The site on the Arm DNA-binding domain-containing protein from Bilophila wadsworthia posed a mixed chemical problem. Its strands and helices placed lysines and arginines beside aliphatic side chains, so a binder had to accommodate positive charge and nonpolar surface together. An antibody Fv was varied against this site, with each design built on and compared with the current lead. All structures and effects on binding were computed, and none was measured.

Target sequence: MPLTDTRIKAAKPTDKVYKIYDAEGLYIEVPLTGSKRWRFKYRINGKEKRISLGIYPEIGLKDARENVMKLESRLRRAGTPAS

Starting Fv: VH: QVQLVQSGAEVKKPGSSVKVSCKASGGTFSKLVIGWVRQAPGQGLEWVGSVTVSDGETNYARKFQGRVTITADKSSNIAYMELTSLRFEDTAVYYCARIGDYDDDDDDVDDDTGFGVWGQGTTVTVSS VL: QSALTQPPSASGSPGQSVTISCTGTYNDDDIFIPISWYQQHAGKVPKLMIFEDNLRASGVPDRFSGSKSGNTASLTVSGLQAEDEADYYCSSYDVIKQHFVFGGGTKLTVL

The predicted pose of the binder on its target:
Amino acid sequence: MPLTDTRIKAAKPTDKVYKIYDAEGLYIEVPLTGSKRWRFKYRINGKEKRISLGIYPEIGLKDARENVMKLESRLRRAGTPAS
Amino acid sequence: QVQLVQSGAEVKKPGSSVKVSCKASGGTFSKLVIGWVRQAPGQGLEWVGSVTVSDGETNYARKFQGRVTITADKSSNIAYMELTSLRFEDTAVYYCARIGDYDDDDDDVDDDTGFGVWGQGTTVTVSS
Amino acid sequence: QSALTQPPSASGSPGQSVTISCTGTYNDDDIFIPISWYQQHAGKVPKLMIFEDNLRASGVPDRFSGSKSGNTASLTVSGLQAEDEADYYCSSYDVIKQHFVFGGGTKLTVL
Repeated sequence: MPLTDTRIKAAKPTDKVYKIYDAEGLYIEVPLTGSKRWRFKYRINGKEKRISLGIYPEIGLKDARENVMKLESRLRRAGTPAS
Repeated sequence: QVQLVQSGAEVKKPGSSVKVSCKASGGTFSKLVIGWVRQAPGQGLEWVGSVTVSDGETNYARKFQGRVTITADKSSNIAYMELTSLRFEDTAVYYCARIGDYDDDDDDVDDDTGFGVWGQGTTVTVSS
Repeated sequence: QSALTQPPSASGSPGQSVTISCTGTYNDDDIFIPISWYQQHAGKVPKLMIFEDNLRASGVPDRFSGSKSGNTASLTVSGLQAEDEADYYCSSYDVIKQHFVFGGGTKLTVL
């Protein structure tokens, strides 16, 4: 199921670092200590990569989703004419 | 933890080529991305290029396109950088470095955002 | 063609804070151009201090912090100590082009 701010706020550290997926490769990483971090898994030149999209709550769910859309748009433009 | 050990110093003439090696140990070589960074005497750091060891994919700085070839040999755990048509201004220390976080070799080994482990450097001197 | 501009020098007294800037020409969506910072003592290999704009590399003291706003990244060194005297380089990674660029470096002097 997609994330909500309520689910993100309620997510507590456990004995392991864990991930909660939103959609389309976006997830939030819940560390043992410290701030939750946005991660995005994407593909470039046929390879899976990932990038940090910032720290929750400084970067909110809406902003994280917008950053994914921006990156996907740029990847599509970069790959389509010359890849 | 990954360690990088480079080949020894080289003295070369203008117009010739140099091939610097970078041997990795203490980790899983096939999961690495190895970058090459040079530093001319008294100057700053300059990225040359990188190789993704798993499939040999390379990225080169525009300045070196056409003169540099970066490779990785998975059987020996050695990455190489070859620079051709050497000029006096290619005199520098050449570093190899692992891209990614220095902490651990977990499932996040494909982070491509920083040079966390550095070789000791290889001095290449181009002189007549 | 991205370029990163750093001041050639910076200085501070022991116990003070110093901020080193790194200004790029990258676009307004700077989240796709993560910044890293390296420390290099004279005659030594570079050491990663900060990656992904504001994350400290393993073993780096918390008096080193990074930030980024618009096209400018900053490294702040608080509680300056004599051993902080070194050259500091920023670097950007363009996630689309898969290219790195280094700044020209800043010589930090501890007075």

Numbering is sequential along each chain. Antibody residues are labelled heavy or light, and all others belong to the target. In the starting model, heavy D55, heavy D108 and light E52 paired with basic residues, while the light CDR-L1 and CDR-L3 loops supplied most of the nonpolar contact.

## Design 1: Aspartate in CDR-L1

Light P34D was predicted to strengthen binding. The proline had only grazed target I51, whereas the aspartate packed against it. Relieving proline's backbone constraint may have let the loop settle, and an acid plausibly suited the basic surroundings. This design became the current lead.

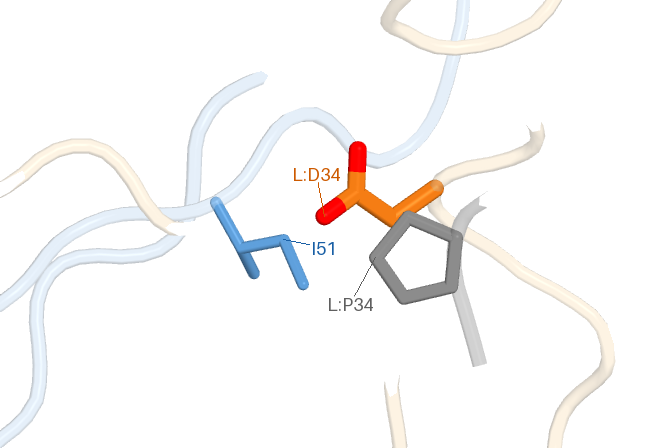
Light P34D beside target I51, with the old side chain in gray, the new one in orange and the target in blue. Dashes in these pictures mark polar contacts in a single prediction; the text counts only contacts that most of the models share.

## Design 2: Asparagine in CDR-H3

With heavy G114N, computed binding went up, and the replacement was kept. Neither residue made a lasting target contact, but light D34 gained a hydrogen bond to the backbone of target S52. The effect was probably indirect, perhaps through reduced loop flexibility.

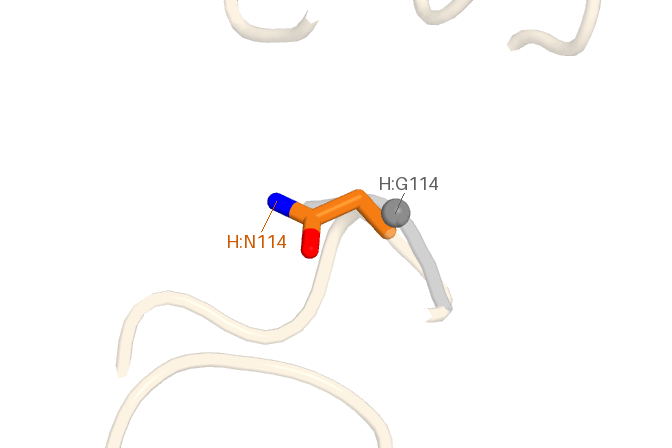
Heavy G114N, with no target residue near enough to be drawn.

## Design 3: Valine in CDR-H3

Heavy D111V was predicted to be neutral. The aspartate had only brushed target R39 and R50, and the valine still brushed R50, so the charge apparently contributed little at this stage. Heavy E57 gained contact with N45, but the lead was unchanged.

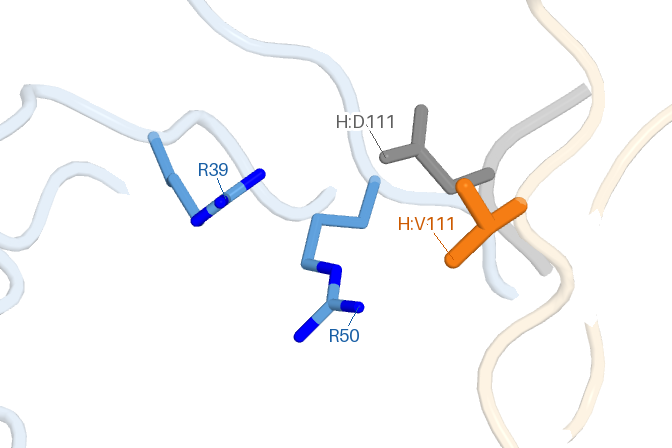
Heavy D111V near target R39 and R50.

## Design 4: CDR-H2 and CDR-L3

Predicted affinity rose when heavy T52D, heavy V53P and light I96V were combined. Heavy D52 turned a marginal contact with target K47 into a salt bridge, while heavy position 53 stayed clear of the target. Light V96 preserved the isoleucine's packing on R74 and L75, and nearby light D94 gained a salt bridge to R74. Better charge pairing was a plausible cause, although no replacement was tested alone. All three passed into the current lead.

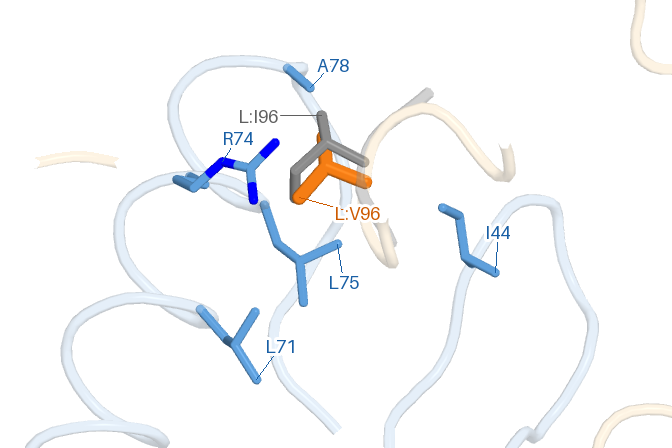
Light I96V with target I44, L71, R74, L75 and A78.

## Design 5: Tryptophans in CDR-H3 and CDR-L3

Heavy D106N, heavy D111W and light Q98W together made the modelled interaction weaker and were discarded. Heavy N106 gained only a glancing contact with target K19. Heavy D111 formed a salt bridge with R50 in the current lead, which tryptophan could not reproduce. Light W98 hydrogen-bonded to Y42 and rested on K49, but gave up the glutamine's packing on I44 and hydrogen bond to K49. The new contacts apparently did not repay these losses.

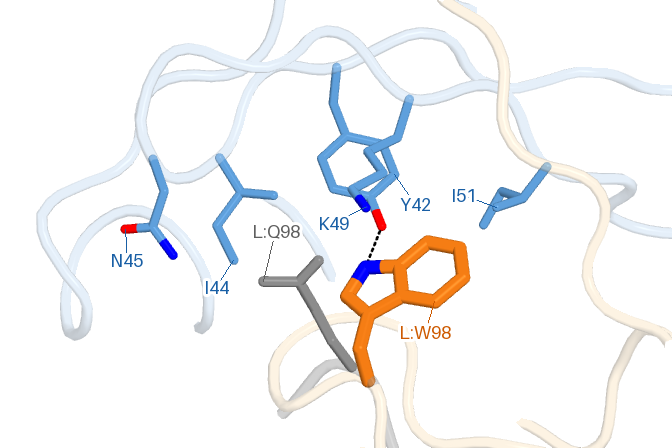
Light Q98W with target Y42, I44, N45, K49 and I51.

## Design 6: Larger side chains in CDR-H3 and CDR-L1

Computed binding held steady with heavy T113R, light D30W and light I33F, so the lead stood. Light W30 reached target L71 and R74, and light F33 added N67 and L71 to the isoleucine's contacts with I51 and L53. However, light I31 and light V95 left L71, and light D29 lost its salt bridge to R77. Heavy R113 traded packing on I51 for hydrogen bonds to Y42 and the R50 backbone, while bringing positive charge near K49. Gains and losses seemed to cancel.

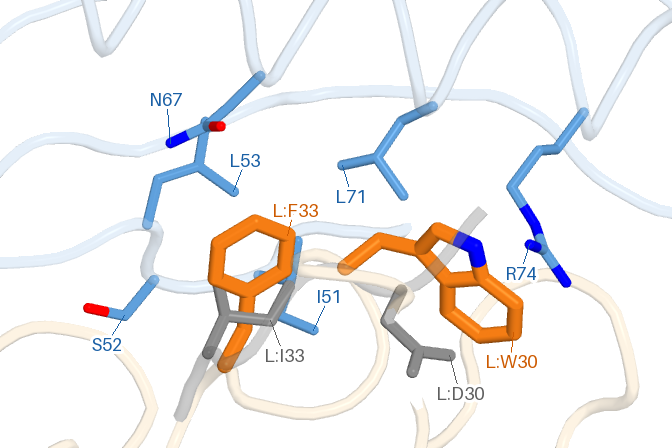
Light I33F and D30W with target I51, S52, L53, N67, L71 and R74.

## Design 7: Amide and aliphatic replacements

The combination of light D29N, I31V and Q98M was predicted to be strongly deleterious and was dropped. Light N29 lost the salt bridge to target R77 and most of its contact with R74. The shorter light V31 no longer reached K70, and light M98 kept I44 but lacked the hydrogen bond to K49. Light E52 also lost its salt bridge to R37, suggesting a wider loosening that could not be assigned to one replacement.

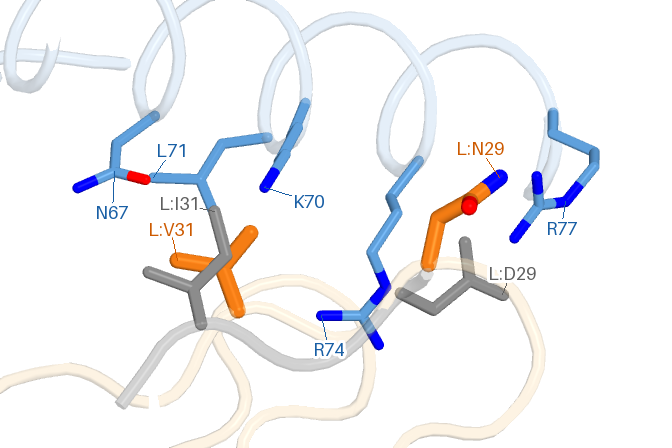
Light I31V and D29N with target N67, K70, L71, R74 and R77.

## Design 8: Glycine, leucine and lysine

Predicted affinity fell with light D29G, Y93L and Q98K, and none was retained. Glycine removed the salt bridge to target R77, and leucine lost the tyrosine's packing on I51. Light K98 still lay against I44 but made no hydrogen bond to K49, whose charge it shared. Any of these changes could have contributed.

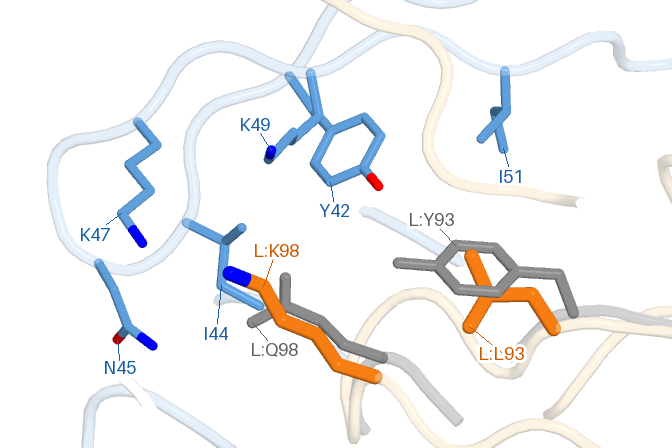
Light Q98K and Y93L with target Y42, I44, N45, K47, K49 and I51.

## Design 9: Histidine in CDR-L3

Light Q98H alone was predicted to weaken binding sharply and was rejected. Glutamine had packed on target I44 and hydrogen-bonded to K49, whereas histidine merely grazed K49. A flexible chain ending in an amide appeared to serve both neighbours, which none of the alternatives tried here did.

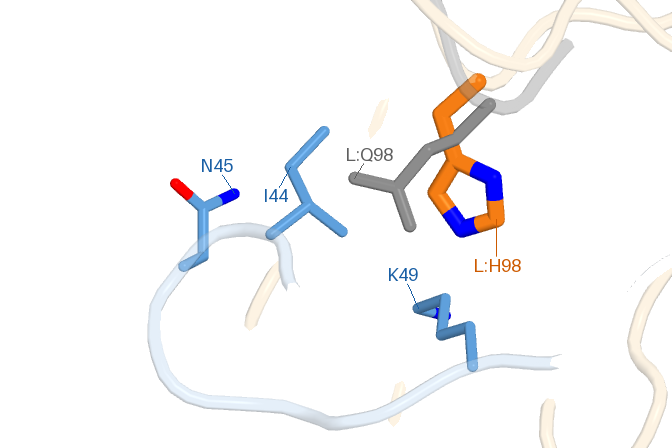
Light Q98H with target I44, N45 and K49.

## Design 10: Conservative replacements

The modelled interaction became much weaker with heavy D55E, heavy D110E and light V96L, leaving the lead in place. Heavy E55 lost the aspartate's salt bridge to target K47. Heavy E110, in place of a marginal contact, paired with K47 and made a backbone hydrogen bond with R50, while light L96 added A78 to R74 and L75. These contacts did not readily explain so large a decline, although the longer side chains may have fitted less well.

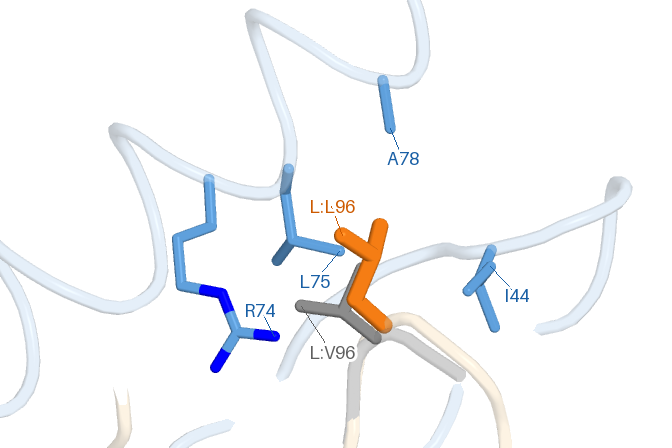
Light V96L with target I44, R74, L75 and A78.

## Design 11: An amide for an acid in CDR-H3

Heavy D110N left predicted affinity essentially unchanged and was not adopted. Both side chains made only slight contact with target R50, suggesting that this charge was dispensable.

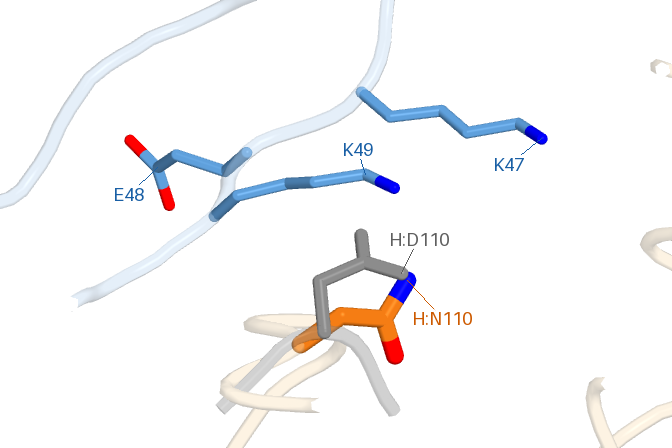
Heavy D110N near target K47, E48 and K49.

## Design 12: Histidine in CDR-L1

Computed binding went down with light D34H, so aspartate stayed. Histidine kept the contact with target I51, packed on S52 and hydrogen-bonded to its backbone. Elsewhere, light I31 left N67, light I33 left L53, and heavy E57 lost its hydrogen bond to N45. The ring may have gained its local contacts by displacing its neighbours.

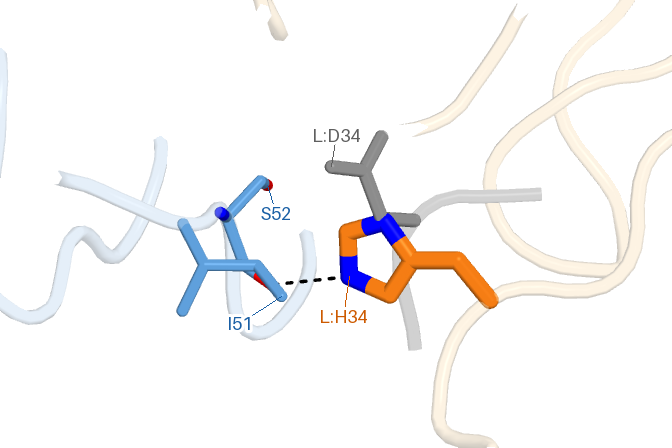
Light D34H with target I51 and S52.

## Design 13: Proline in CDR-L1

Light D34P, which restored the starting residue, was predicted to be deleterious and was set aside. Proline also packed on target I51, but light I33 lost that contact and light D29 lost its salt bridge to R77. Pairing of heavy D111 with R39 and packing of light I31 on R74 did not compensate. With designs 1 and 12, this suggested that aspartate supported the arrangement of the surrounding loop.

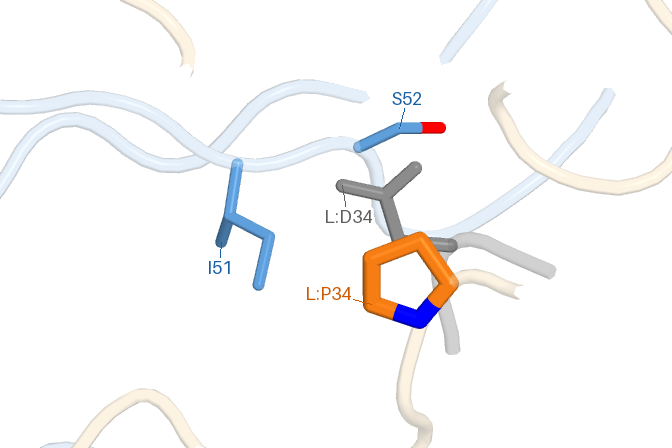
Light D34P with target I51 and S52.

## Design 14: An amide for an acid in CDR-L3

Light D94N was predicted to be neutral, and the lead was retained. The salt bridge to target R74 disappeared, as did that between light D29 and R77, while heavy E57 gained packing on N45. These pairs may have been worth little, since exposed charges are also well solvated by water.

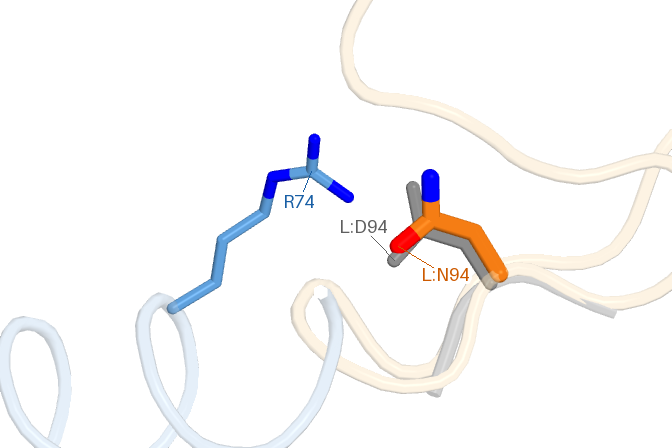
Light D94N with target R74.

## Design 15: Tryptophans across both chains

Predicted affinity fell steeply with heavy D111W, light E52W and light Y93W, which were not carried forward. Light W52 lay against target R37 and S52 but lost the glutamate's salt bridges to R37 and R39 and its backbone hydrogen bond to R37. Heavy W111 exchanged the R50 salt bridge for a backbone hydrogen bond and packing on K49. Light W93 only skimmed Y42 and I51, where tyrosine had packed on I51. The Fv also shifted on the target, probably reflecting both added bulk and lost charge.

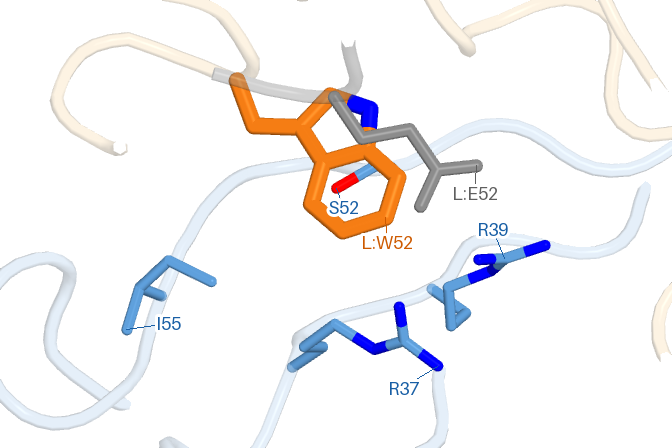
Light E52W with target R37, R39, S52 and I55.

## What the predictions favored

The best design overall was design 4, carrying heavy T52D, V53P and G114N with light P34D and I96V. Its predicted binding was far stronger than that of the starting Fv, although the modelled interface was only moderately confident.

Final Fv: VH: QVQLVQSGAEVKKPGSSVKVSCKASGGTFSKLVIGWVRQAPGQGLEWVGSVDPSDGETNYARKFQGRVTITADKSSNIAYMELTSLRFEDTAVYYCARIGDYDDDDDDVDDDTNFGVWGQGTTVTVSS VL: QSALTQPPSASGSPGQSVTISCTGTYNDDDIFIDISWYQQHAGKVPKLMIFEDNLRASGVPDRFSGSKSGNTASLTVSGLQAEDEADYYCSSYDVVKQHFVFGGGTKLTVL

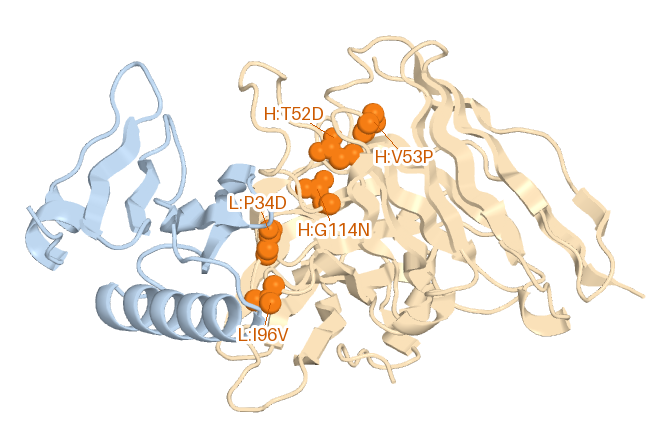
The final complex, with the target in pale blue, the Fv in pale orange and the side chains that differ from the start as orange spheres.

The predictions favored acids facing the basic strands: heavy D52, D55 and E57 around target K47, heavy D111 at R50, and light E52 at R37 and R39. They also favored a compact nonpolar centre, with light I33, Y93 and V95 on I51, and light I31 and V96 along the helix from N67 to L75. The clearest individual preferences were glutamine at light 98, spanning I44 and K49, aspartate at light 34, and asparagine over glycine at heavy 114. Charge at heavy 110 and light 94 appeared optional.

The changes to avoid were histidine at light 98 and histidine or proline at light 34. Combinations that put tryptophan in place of paired acids, or lengthened side chains at heavy 55, heavy 110 and light 96, also lowered computed binding, and added bulk brought no predicted gain in any design.